The target is a GTPase from Herminiimonas sp., possibly just one domain of it. The binder is a nanobody, a single antibody domain that reaches its target mainly through three loops, CDR1 to CDR3. Every structure and every effect described here is computed by a prediction model, and no experiment has confirmed any of them. Residues are numbered sequentially along each chain, not by an antibody scheme.

Target sequence: MTACTLVAGGSGTQRQAAIAARIDPQVGTAVILEGLHDAGSPLASAIATPLLQVTTIAVGCPCCGDGLVMRVTLDRVLRRQPATLYVSLADATHVPHFQQYLRAPPYAALVSLCPVVDCDA

Starting design, the first parent sequence: EVQLVESGGGVVQPGGSLRLSCVASRIIVSKSGWAWYRQTPGNQRDWLATISIILLTWYADSVKGRFTVSRDNAKNTVYLQMNSLRPEDTALYYCRDEVHKYWGQGTLVTVSS

Backbone model:
């Protein structure tokens, strides 16, 4: 099972910093950054360990493919069975729905939800 | 018992510099990520800077270029170097172990003429 932590609130920079502060370089870790589209992201550029994979997805049109892009990305990431997954959500109001989504099949068998990191607190 | 003790605060004139220290006991500094926050009365703590286990650093826009976070593993200490201080930097400053979620008790910085 993958330990999954949602990270929300604050700025995009603050969410990246919160993730980076928690990464253990000895543990296979995946990071999905929603709302960042720049390959120059400090966390994405910090490929200092072969155990870290960072994927950035754009925030799309709210009415269209947002759920699809995240779902496809999540499925691809989880297929590699990382020990730990961080998901940075661009909109903190999406946290409760995303948690419910991850508690349902097929993700209920794939991930174990950790407490949310709230960068607004 | 785990303790984080901040020091180095004080009164300084605008444009001055201070170096804050956060000395950790019963936690190995190099095995965690660390952040500095500050708080003014009636407000929530504001994130300022982070240093990761692998020494990557992040800064809030309000302090980028003026503040530098670092750590010294031999002294088990995290530092915040604050340069070009402004009156709006007046606050209580905290360090935090981001993995284990421990807070220090804070050190006061006052920037005034």
């Amino acid at each position: 099972m993958t330990a999954c932590t949602l990270v929300a609130g604050g700025s995009g920079t603050q969410r990246q910093a919160a993730i980076a502060a928690r990464i253990d370089p000895q543990v296979g870790t995946a990071v999905i950054l929603e709302g960042l589209h720049d390959a120059g992201s400090p966390l994405a550029s910090a490929i200092a360990t072969p155990l870290l994979q960072v994927t950035t997805i754009a925030v799309g049109c709210p009415c269209c493919g947002d759920g699809l892009v995240m779902r496809v990305t999540l499925d691809r990431v989880l297929r590699r069975q990382p020990a730990t997954l961080y998901v940075s959500l661009a909109d903190a109001t999406h946290v409760p729905h995303f948690q419910q989504y991850l508690r349902a099949p097929p993700y209920a068998a794939l991930v174990s939800l950790c407490p949310v990191v709230d960068c607004d607190a | 018992e785990v303790q984080l003790v901040e020091s180095g605060g004080g009164v300084v004139q605008p444009g001055g510099s201070l170096r804050l220290s956060c000395v950790a006991s019963r936690i190995i500094v190099s095995k965690s990520g660390w952040a500095w926050y500050r708080q003014t009365p009636g407000n929530q703590r504001d994130w300022l800077a982070t240093i990761s286990i692998i020494l990557l650093t992040w800064y809030a826009d309000s302090v980028k270029g003026r503040f530098t976070v670092s750590r010294d593993n031999a002294k088990n200490t995290v530092y915040l170097q604050m340069n070009s201080l402004r009156p709006e930097d007046t606050a209580l400053y905290y360090c935090r172990d981001e993995v284990h979620k421990y807070w220090g008790q804070g050190t006061l910085v006052t920037v005034s003429s």

How does this design sit? Its CDR2 lies over a helix rich in small residues. Thr50 contacts the target's Ala17 and Ala21, Ser52 contacts Ala20, and Trp58 spans Ala17, Ala20, Pro42 and Leu43. Ile53 and Ile54 rest on Pro25. Framework residue Trp47 covers Thr13, Gln14 and Ala17. In CDR1, the backbone of Gly33 hydrogen-bonds to the backbone of Ala21. In CDR3, Glu98 forms a salt bridge with the target's Arg22, while the binder's Arg96 places a like charge near that same arginine.

## Candidate 1: S52A + L56I

What happens when two CDR2 side chains change modestly? Ser52 sits against the target's Ala20, and Leu56 only grazes Ala46. The edits remove a hydroxyl at 52 and reshape a greasy side chain at 56.

Result: The pair is predicted to be advantageous, and both edits enter the parent sequence. Ala52 still contacts Ala20, and Ile56 now brushes Pro42 as well as Ala46. A nonpolar side chain may suit Ala20 better than a hydroxyl, but the two effects cannot be separated.

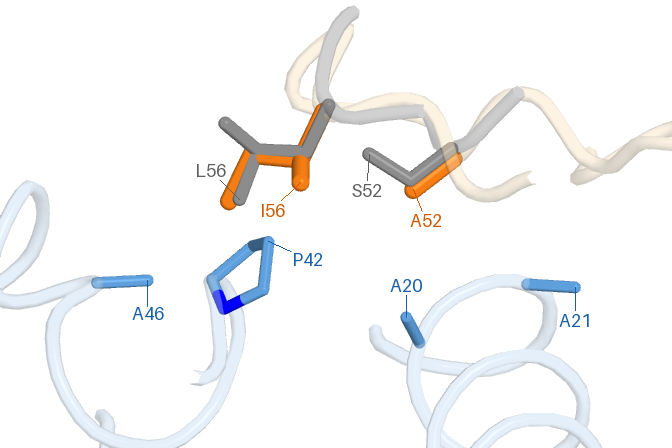
S52A + L56I beside the target's Ala20, Ala21, Pro42 and Ala46, with old side chains in gray, new ones in orange and target residues in blue. Dashes in these pictures mark polar contacts in a single prediction; a bond that most other predictions lack is treated as absent in the text.

## Candidate 2: T50F

Could a large aromatic ring cover more of the helix? Thr50, in CDR2, touches the target's Ala17 and Ala21, and this edit puts Phe in its place.

Result: The modelled interface deteriorates sharply, and the parent sequence stays as it was. The model cannot place the variant with confidence, so its contacts can't be read. Phe is much bulkier than Thr, and there may be no room for it here.

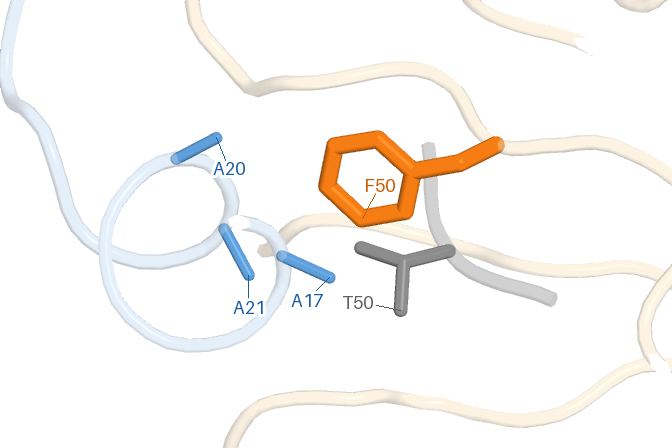
T50F near the target's Ala17, Ala20 and Ala21.

## Candidate 3: I56V + E98D

Does an acid in CDR3 need its full length? Glu98 touches the target's Ala21, pairs with Arg22 through a salt bridge, and hydrogen-bonds to Arg22 through its own backbone. E98D keeps the charge but shortens the side chain. Alongside it, I56V trims a CDR2 residue that grazes Pro42 and Ala46.

Result: Computed binding goes down by a large margin, and neither edit is kept. Asp98 retains only the backbone hydrogen bond, while Val56 rests on Ala46. The shorter acid probably falls short of Arg22, though I56V may contribute to the drop.

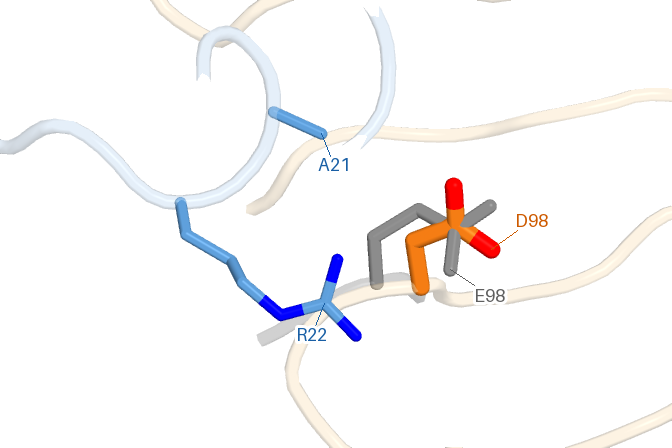
E98D near the target's Ala21 and Arg22.

## Candidate 4: G33P + A52Q

What if CDR1 stiffens while CDR2 gains a polar side chain? Gly33 offers its backbone to Ala21 of the target, and Ala52 lies on Ala20. Pro replaces the first, Gln the second.

Result: Predicted binding is weaker, and the parent sequence is unchanged. The binder settles in a different pose, where Pro33 has no steady target contact and Gln52 hydrogen-bonds to the target's Asp75 and Tyr107. Pro lacks the backbone N–H that Gly has, which may help explain the lost contact, but the pair leaves the cause open.

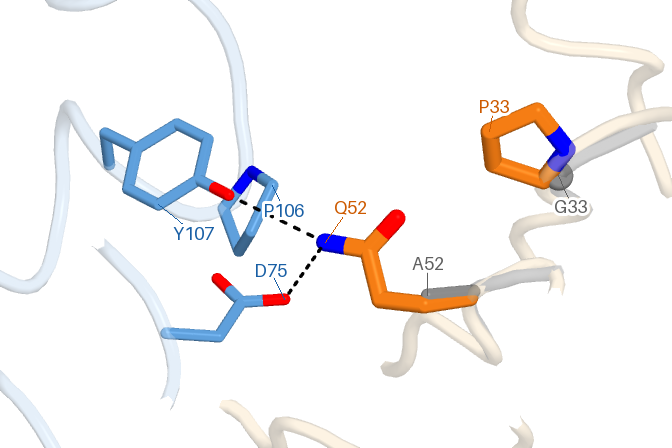
G33P + A52Q near the target's Asp75, Pro106 and Tyr107, with the earlier binder laid onto the new pose.

## Candidate 5: I53R + K101D

Can a positive charge find a partner at the edge of CDR2? Ile53 rests on the target's Pro25, with the acidic Asp24 next door. I53R supplies the charge, while K101D reverses one in CDR3, where Lys101 barely meets Pro115.

Result: This candidate is predicted to stabilize the complex, and both edits join the parent sequence. Arg53 forms a salt bridge with Asp24, whereas Asp101 has no steady target contact. The new charge pair is a plausible source of the gain, but no candidate tests it without K101D.

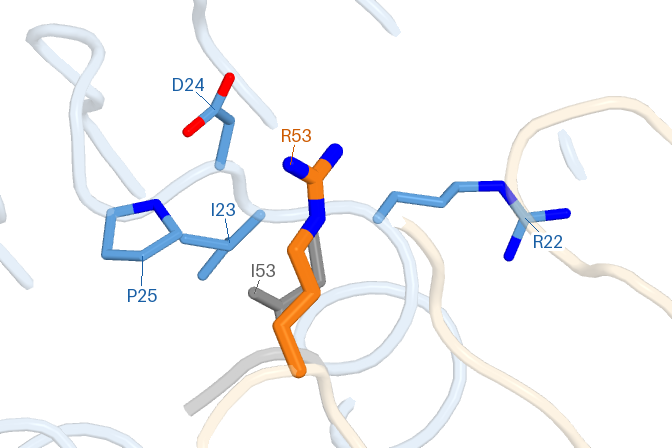
I53R near the target's Arg22, Ile23, Asp24 and Pro25.

## Candidate 6: I56L + E98Q

Is the charge at position 98 needed, or only the shape? Gln is close to Glu in size but neutral, so E98Q puts the salt bridge to Arg22 at stake. I56L swaps one greasy side chain for another where Ile56 covers the target's Ala46 and Ile47.

Result: The pair is predicted to be damaging, so the parent sequence stands. Gln98 keeps its contact with Ala21 and the backbone hydrogen bond to Arg22, but the salt bridge is gone. Leu56 touches the same residues as before, and Trp58 gains Thr13. Loss of the charge is the likelier reason, with I56L still a possible contributor.

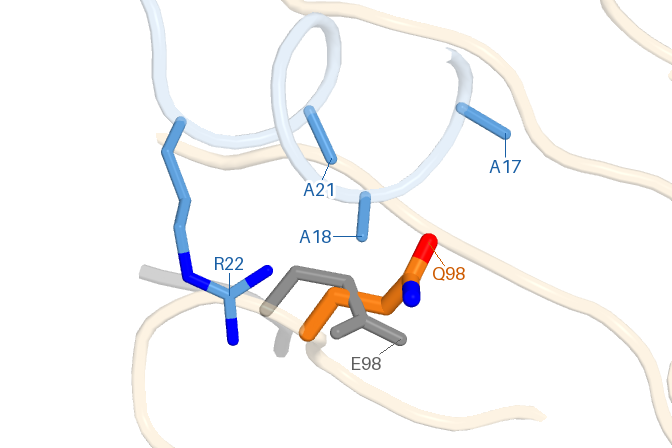
E98Q near the target's Ala17, Ala18, Ala21 and Arg22.

## Candidate 7: T50A

If Phe is one extreme at position 50, what does a very small side chain do? Thr50 now contacts the target's Ala17, and the edit cuts it back to Ala.

Result: The modelled interface suffers heavily, and Thr50 remains. Ala50 merely skims Ala17. The smaller side chain probably leaves the helix poorly covered.

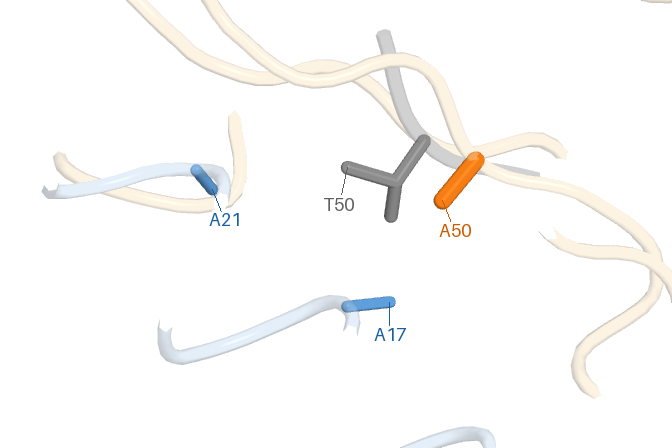
T50A near the target's Ala17 and Ala21.

## Candidate 8: I54Q + V99A

Must position 54 be greasy? Ile54 touches the target's Pro25 and Ile47, and Gln would bring polarity. V99A meanwhile shortens a CDR3 residue that lightly meets Ala21 and Arg22.

Result: The combination is predicted to be tolerated, with essentially no change, and it is not carried forward. Gln54 keeps Pro25 but loses Ile47, Ala99 meets the same residues as Val99, and Trp58 gives up Gln16. The lost contacts may simply count for little.

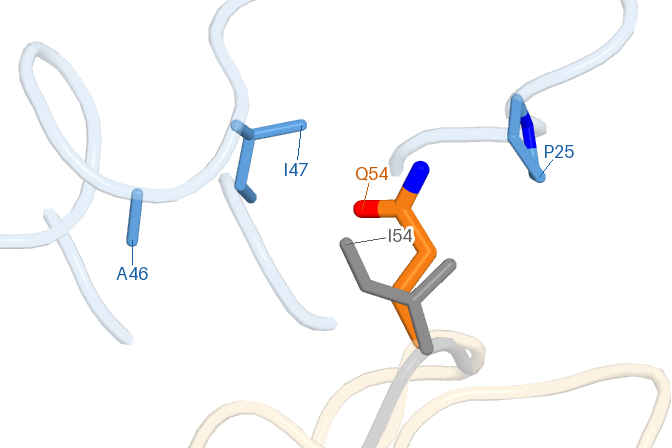
I54Q near the target's Pro25, Ala46 and Ile47.

## Candidate 9: T50L + W58V

Can bulk move from one CDR2 position to another? Thr50 contacts Ala17, while Trp58 spreads over the target's Gln16, Ala17, Ala20, Pro42 and Leu43. T50L adds size, and W58V takes much away.

Result: Predicted binding is weaker, and the parent sequence is retained. Leu50 reaches Ala17 and Ala21, but Val58 keeps only Ala17 and Pro42. Nearby, Arg53 gains Pro25, Ile54 moves from Ile47 to Ile23, and Ile56 moves from Ile47 to Ala20. Val may be too small to replace Trp's coverage, though T50L could equally be at fault.

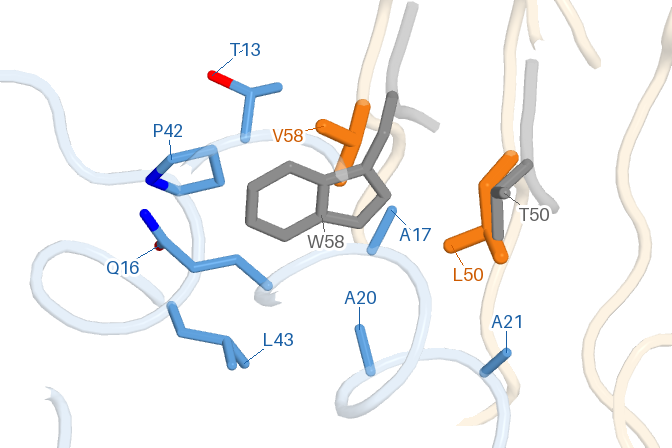
T50L + W58V near the target's Thr13, Gln16, Ala17, Ala20, Ala21, Pro42 and Leu43.

## Candidate 10: E98Q

What does the neutral swap at 98 do on its own? Glu98 still has its salt bridge and backbone hydrogen bond to the target's Arg22, plus its contact with Ala21.

Result: The lone edit is predicted to destabilize the complex, and Glu98 stays. Gln98 retains only Ala21. With no second edit to blame, the missing negative charge opposite Arg22 is the natural suspect.

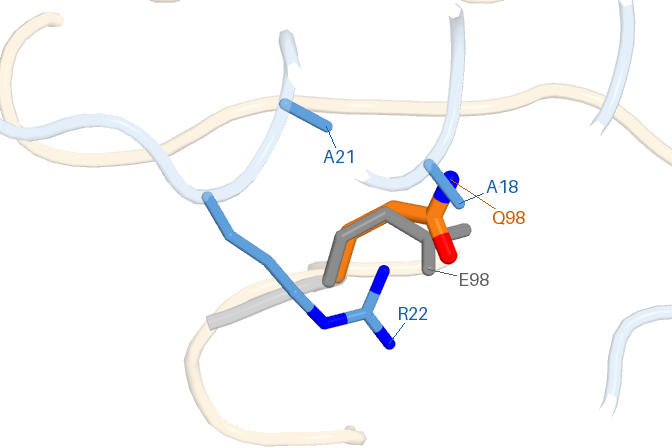
E98Q near the target's Ala18, Ala21 and Arg22.

## Candidate 11: Y59S + R96N

Does removing a like charge help? Arg96 in CDR3 sits near the target's Arg22, and R96N makes that position neutral. Y59S shrinks a CDR2 residue that hardly meets Thr13.

Result: Computed binding goes down, and the parent sequence holds. Asn96 has no steady target contact, Ser59 meets Thr13 as lightly as Tyr59 did, and Ile56 loses Ile47. The contacts do not clearly explain the drop.

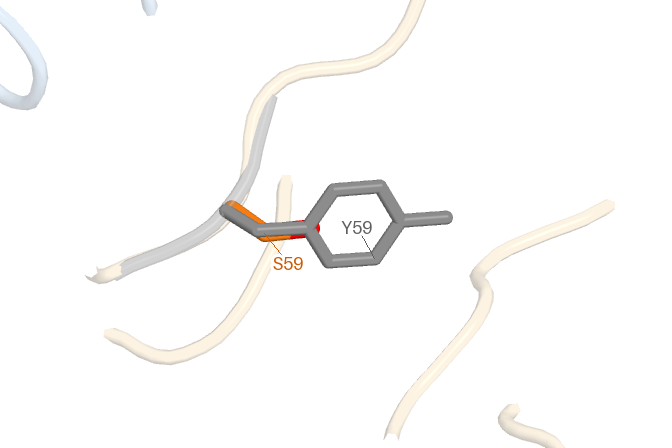
Y59S, with no target residue close enough to be drawn.

## Candidate 12: A52V + R53W

Could an aromatic ring stand in for the charge at 53? Arg53 pairs with the target's Asp24, and Trp would replace it. A52V enlarges the neighbor that lies on Ala20.

Result: The pair is predicted to be severely damaging, and neither edit is adopted. Trp53 shifts to Pro25 and the salt bridge disappears, while Val52 reaches both Ala20 and Ala21. Losing the charge opposite Asp24 is a likely reason, but A52V is not ruled out.

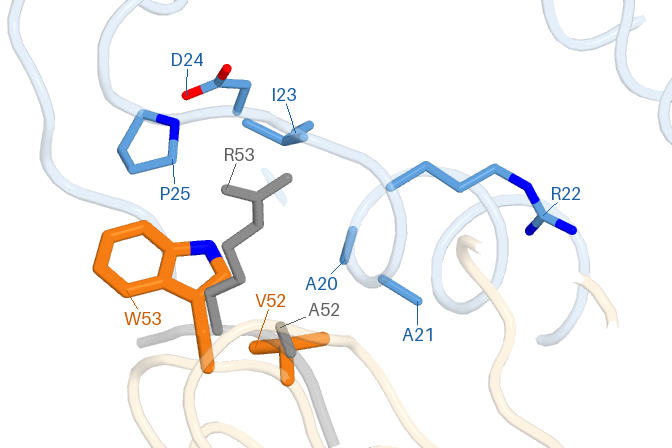
A52V + R53W near the target's Ala20, Ala21, Arg22, Ile23, Asp24 and Pro25.

## Candidate 13: W58L

Is the broad Trp58 the best cover for its patch? It touches the target's Gln16, Ala17, Ala20, Pro42 and Leu43. This single edit substitutes the smaller, still greasy Leu.

Result: The modelled interface improves, and W58L enters the parent sequence. Leu58 keeps Gln16, Ala17 and Pro42. Around it, Arg53 adds Pro25, Ile54 trades Ile47 for Ile23, and Ile56 trades Ala46 and Ile47 for Ala20. The smaller side chain may give its neighbors room to settle.

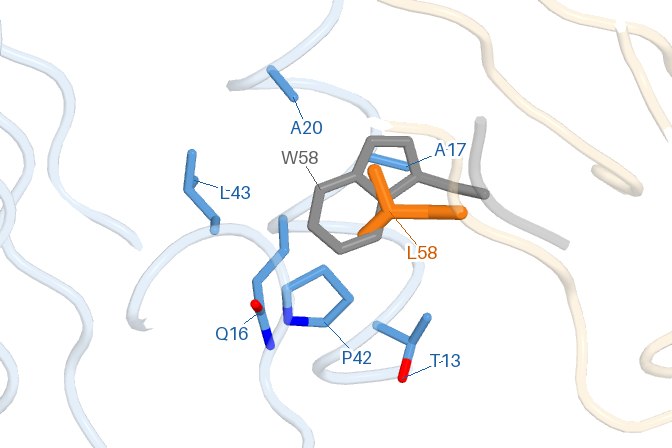
W58L near the target's Thr13, Gln16, Ala17, Ala20, Pro42 and Leu43.

## Candidate 14: G33R + I54P

What follows when Gly33 gains a long, charged side chain? Its backbone is bonded to that of the target's Ala21. I54P also changes a CDR2 residue that now touches Ala20 and Ile23.

Result: Predicted binding is far weaker, and the parent sequence remains. No reliable placement emerges, so new contacts can't be described. Arg's bulk may not fit where Gly sat, though I54P could be responsible instead.

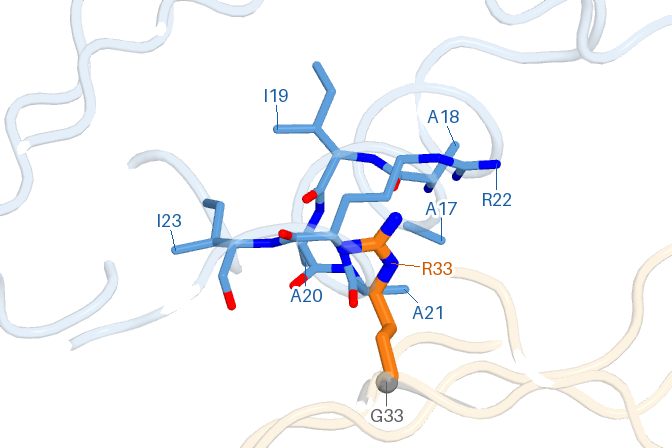
G33R near the target's Ala17 through Ile23, with the variant laid onto the earlier design's pose.

## Candidate 15: I56L

Does the branching of a greasy side chain matter at 56? Ile56 now touches the target's Ala20, Pro42 and Leu43, and Leu has the same number of carbons.

Result: The edit is predicted to be neutral, and Ile56 is kept. Leu56 exchanges Ala20 for Ala46, and Leu58 loses Gln16. Similar size and greasiness probably make the two interchangeable.

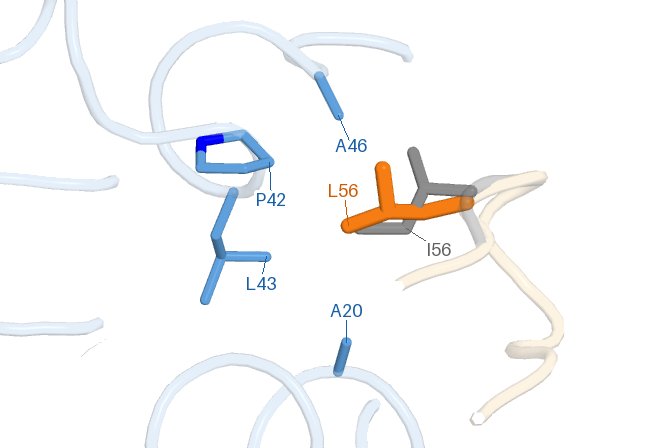
I56L near the target's Ala20, Pro42, Leu43 and Ala46.

## Candidate 16: I56L + L58N

Can position 58 turn polar? Leu58 covers the target's Gln16, Ala17 and Pro42, and L58N replaces it with Asn. I56L comes along again.

Result: The modelled interface deteriorates, and the parent sequence is unchanged. Asn58 keeps only Ala17, while Leu56 holds Pro42 and Leu43. Because I56L alone is neutral in this same parent, suspicion falls on L58N, whose polar side chain probably suits this greasy patch poorly.

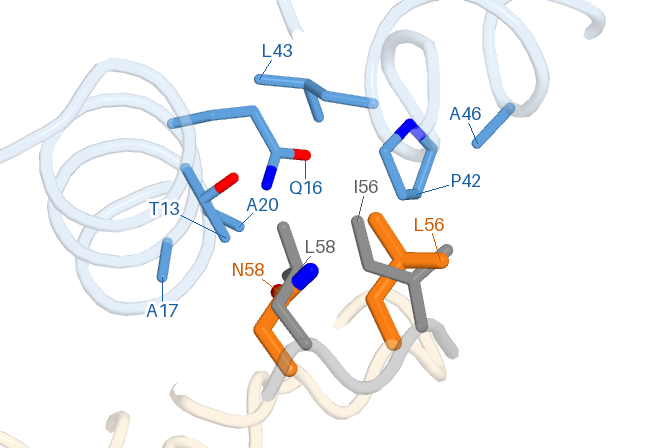
I56L + L58N near the target's Thr13, Gln16, Ala17, Ala20, Pro42, Leu43 and Ala46.

## Where the design ends up

The best design carries S52A + I53R + L56I + W58L + K101D, and its predicted binding is far stronger than the starting design's.

Final design: EVQLVESGGGVVQPGGSLRLSCVASRIIVSKSGWAWYRQTPGNQRDWLATIARILITLYADSVKGRFTVSRDNAKNTVYLQMNSLRPEDTALYYCRDEVHDYWGQGTLVTVSS

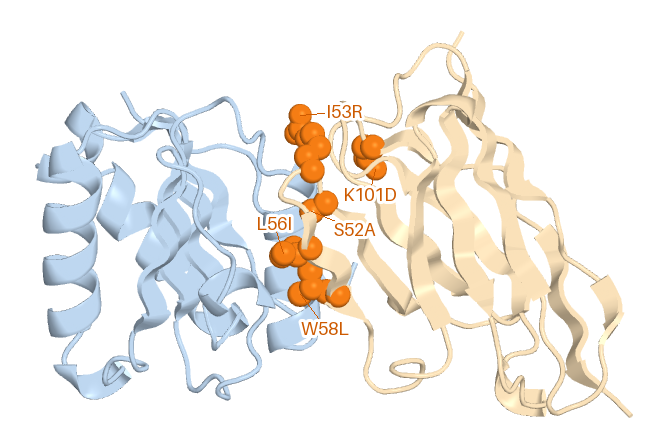
The whole final complex, with the target in pale blue, the binder in pale orange and the side chains that differ from the start as orange spheres.

## What this target wants from a binder

The predictions favor a CDR2 that fits closely over the small residues of the target's helix. Position 50 favors Thr: Phe and Ala each cost a great deal alone, and Leu does no better in company with W58V. Position 58 favors a mid-sized greasy side chain, with Leu ahead of Trp; Val and Asn look worse, though each is tested only in a pair. At 56, Ile and Leu appear equivalent in the final setting.

Charge matters at the edges. Glu98 opposite the target's Arg22 is the best supported case, since neutral Gln is worse alone; the shorter Asp also looks poor, but only alongside I56V. Arg53 opposite Asp24 is promising, with its share of the gain still tied to K101D.

The predictions advise caution at Gly33, where Pro and Arg both accompany losses, and at Ala52, where Gln and Val do too, always with a second edit present. Arg96 is a reminder that a like charge near Arg22 is not automatically worth removing.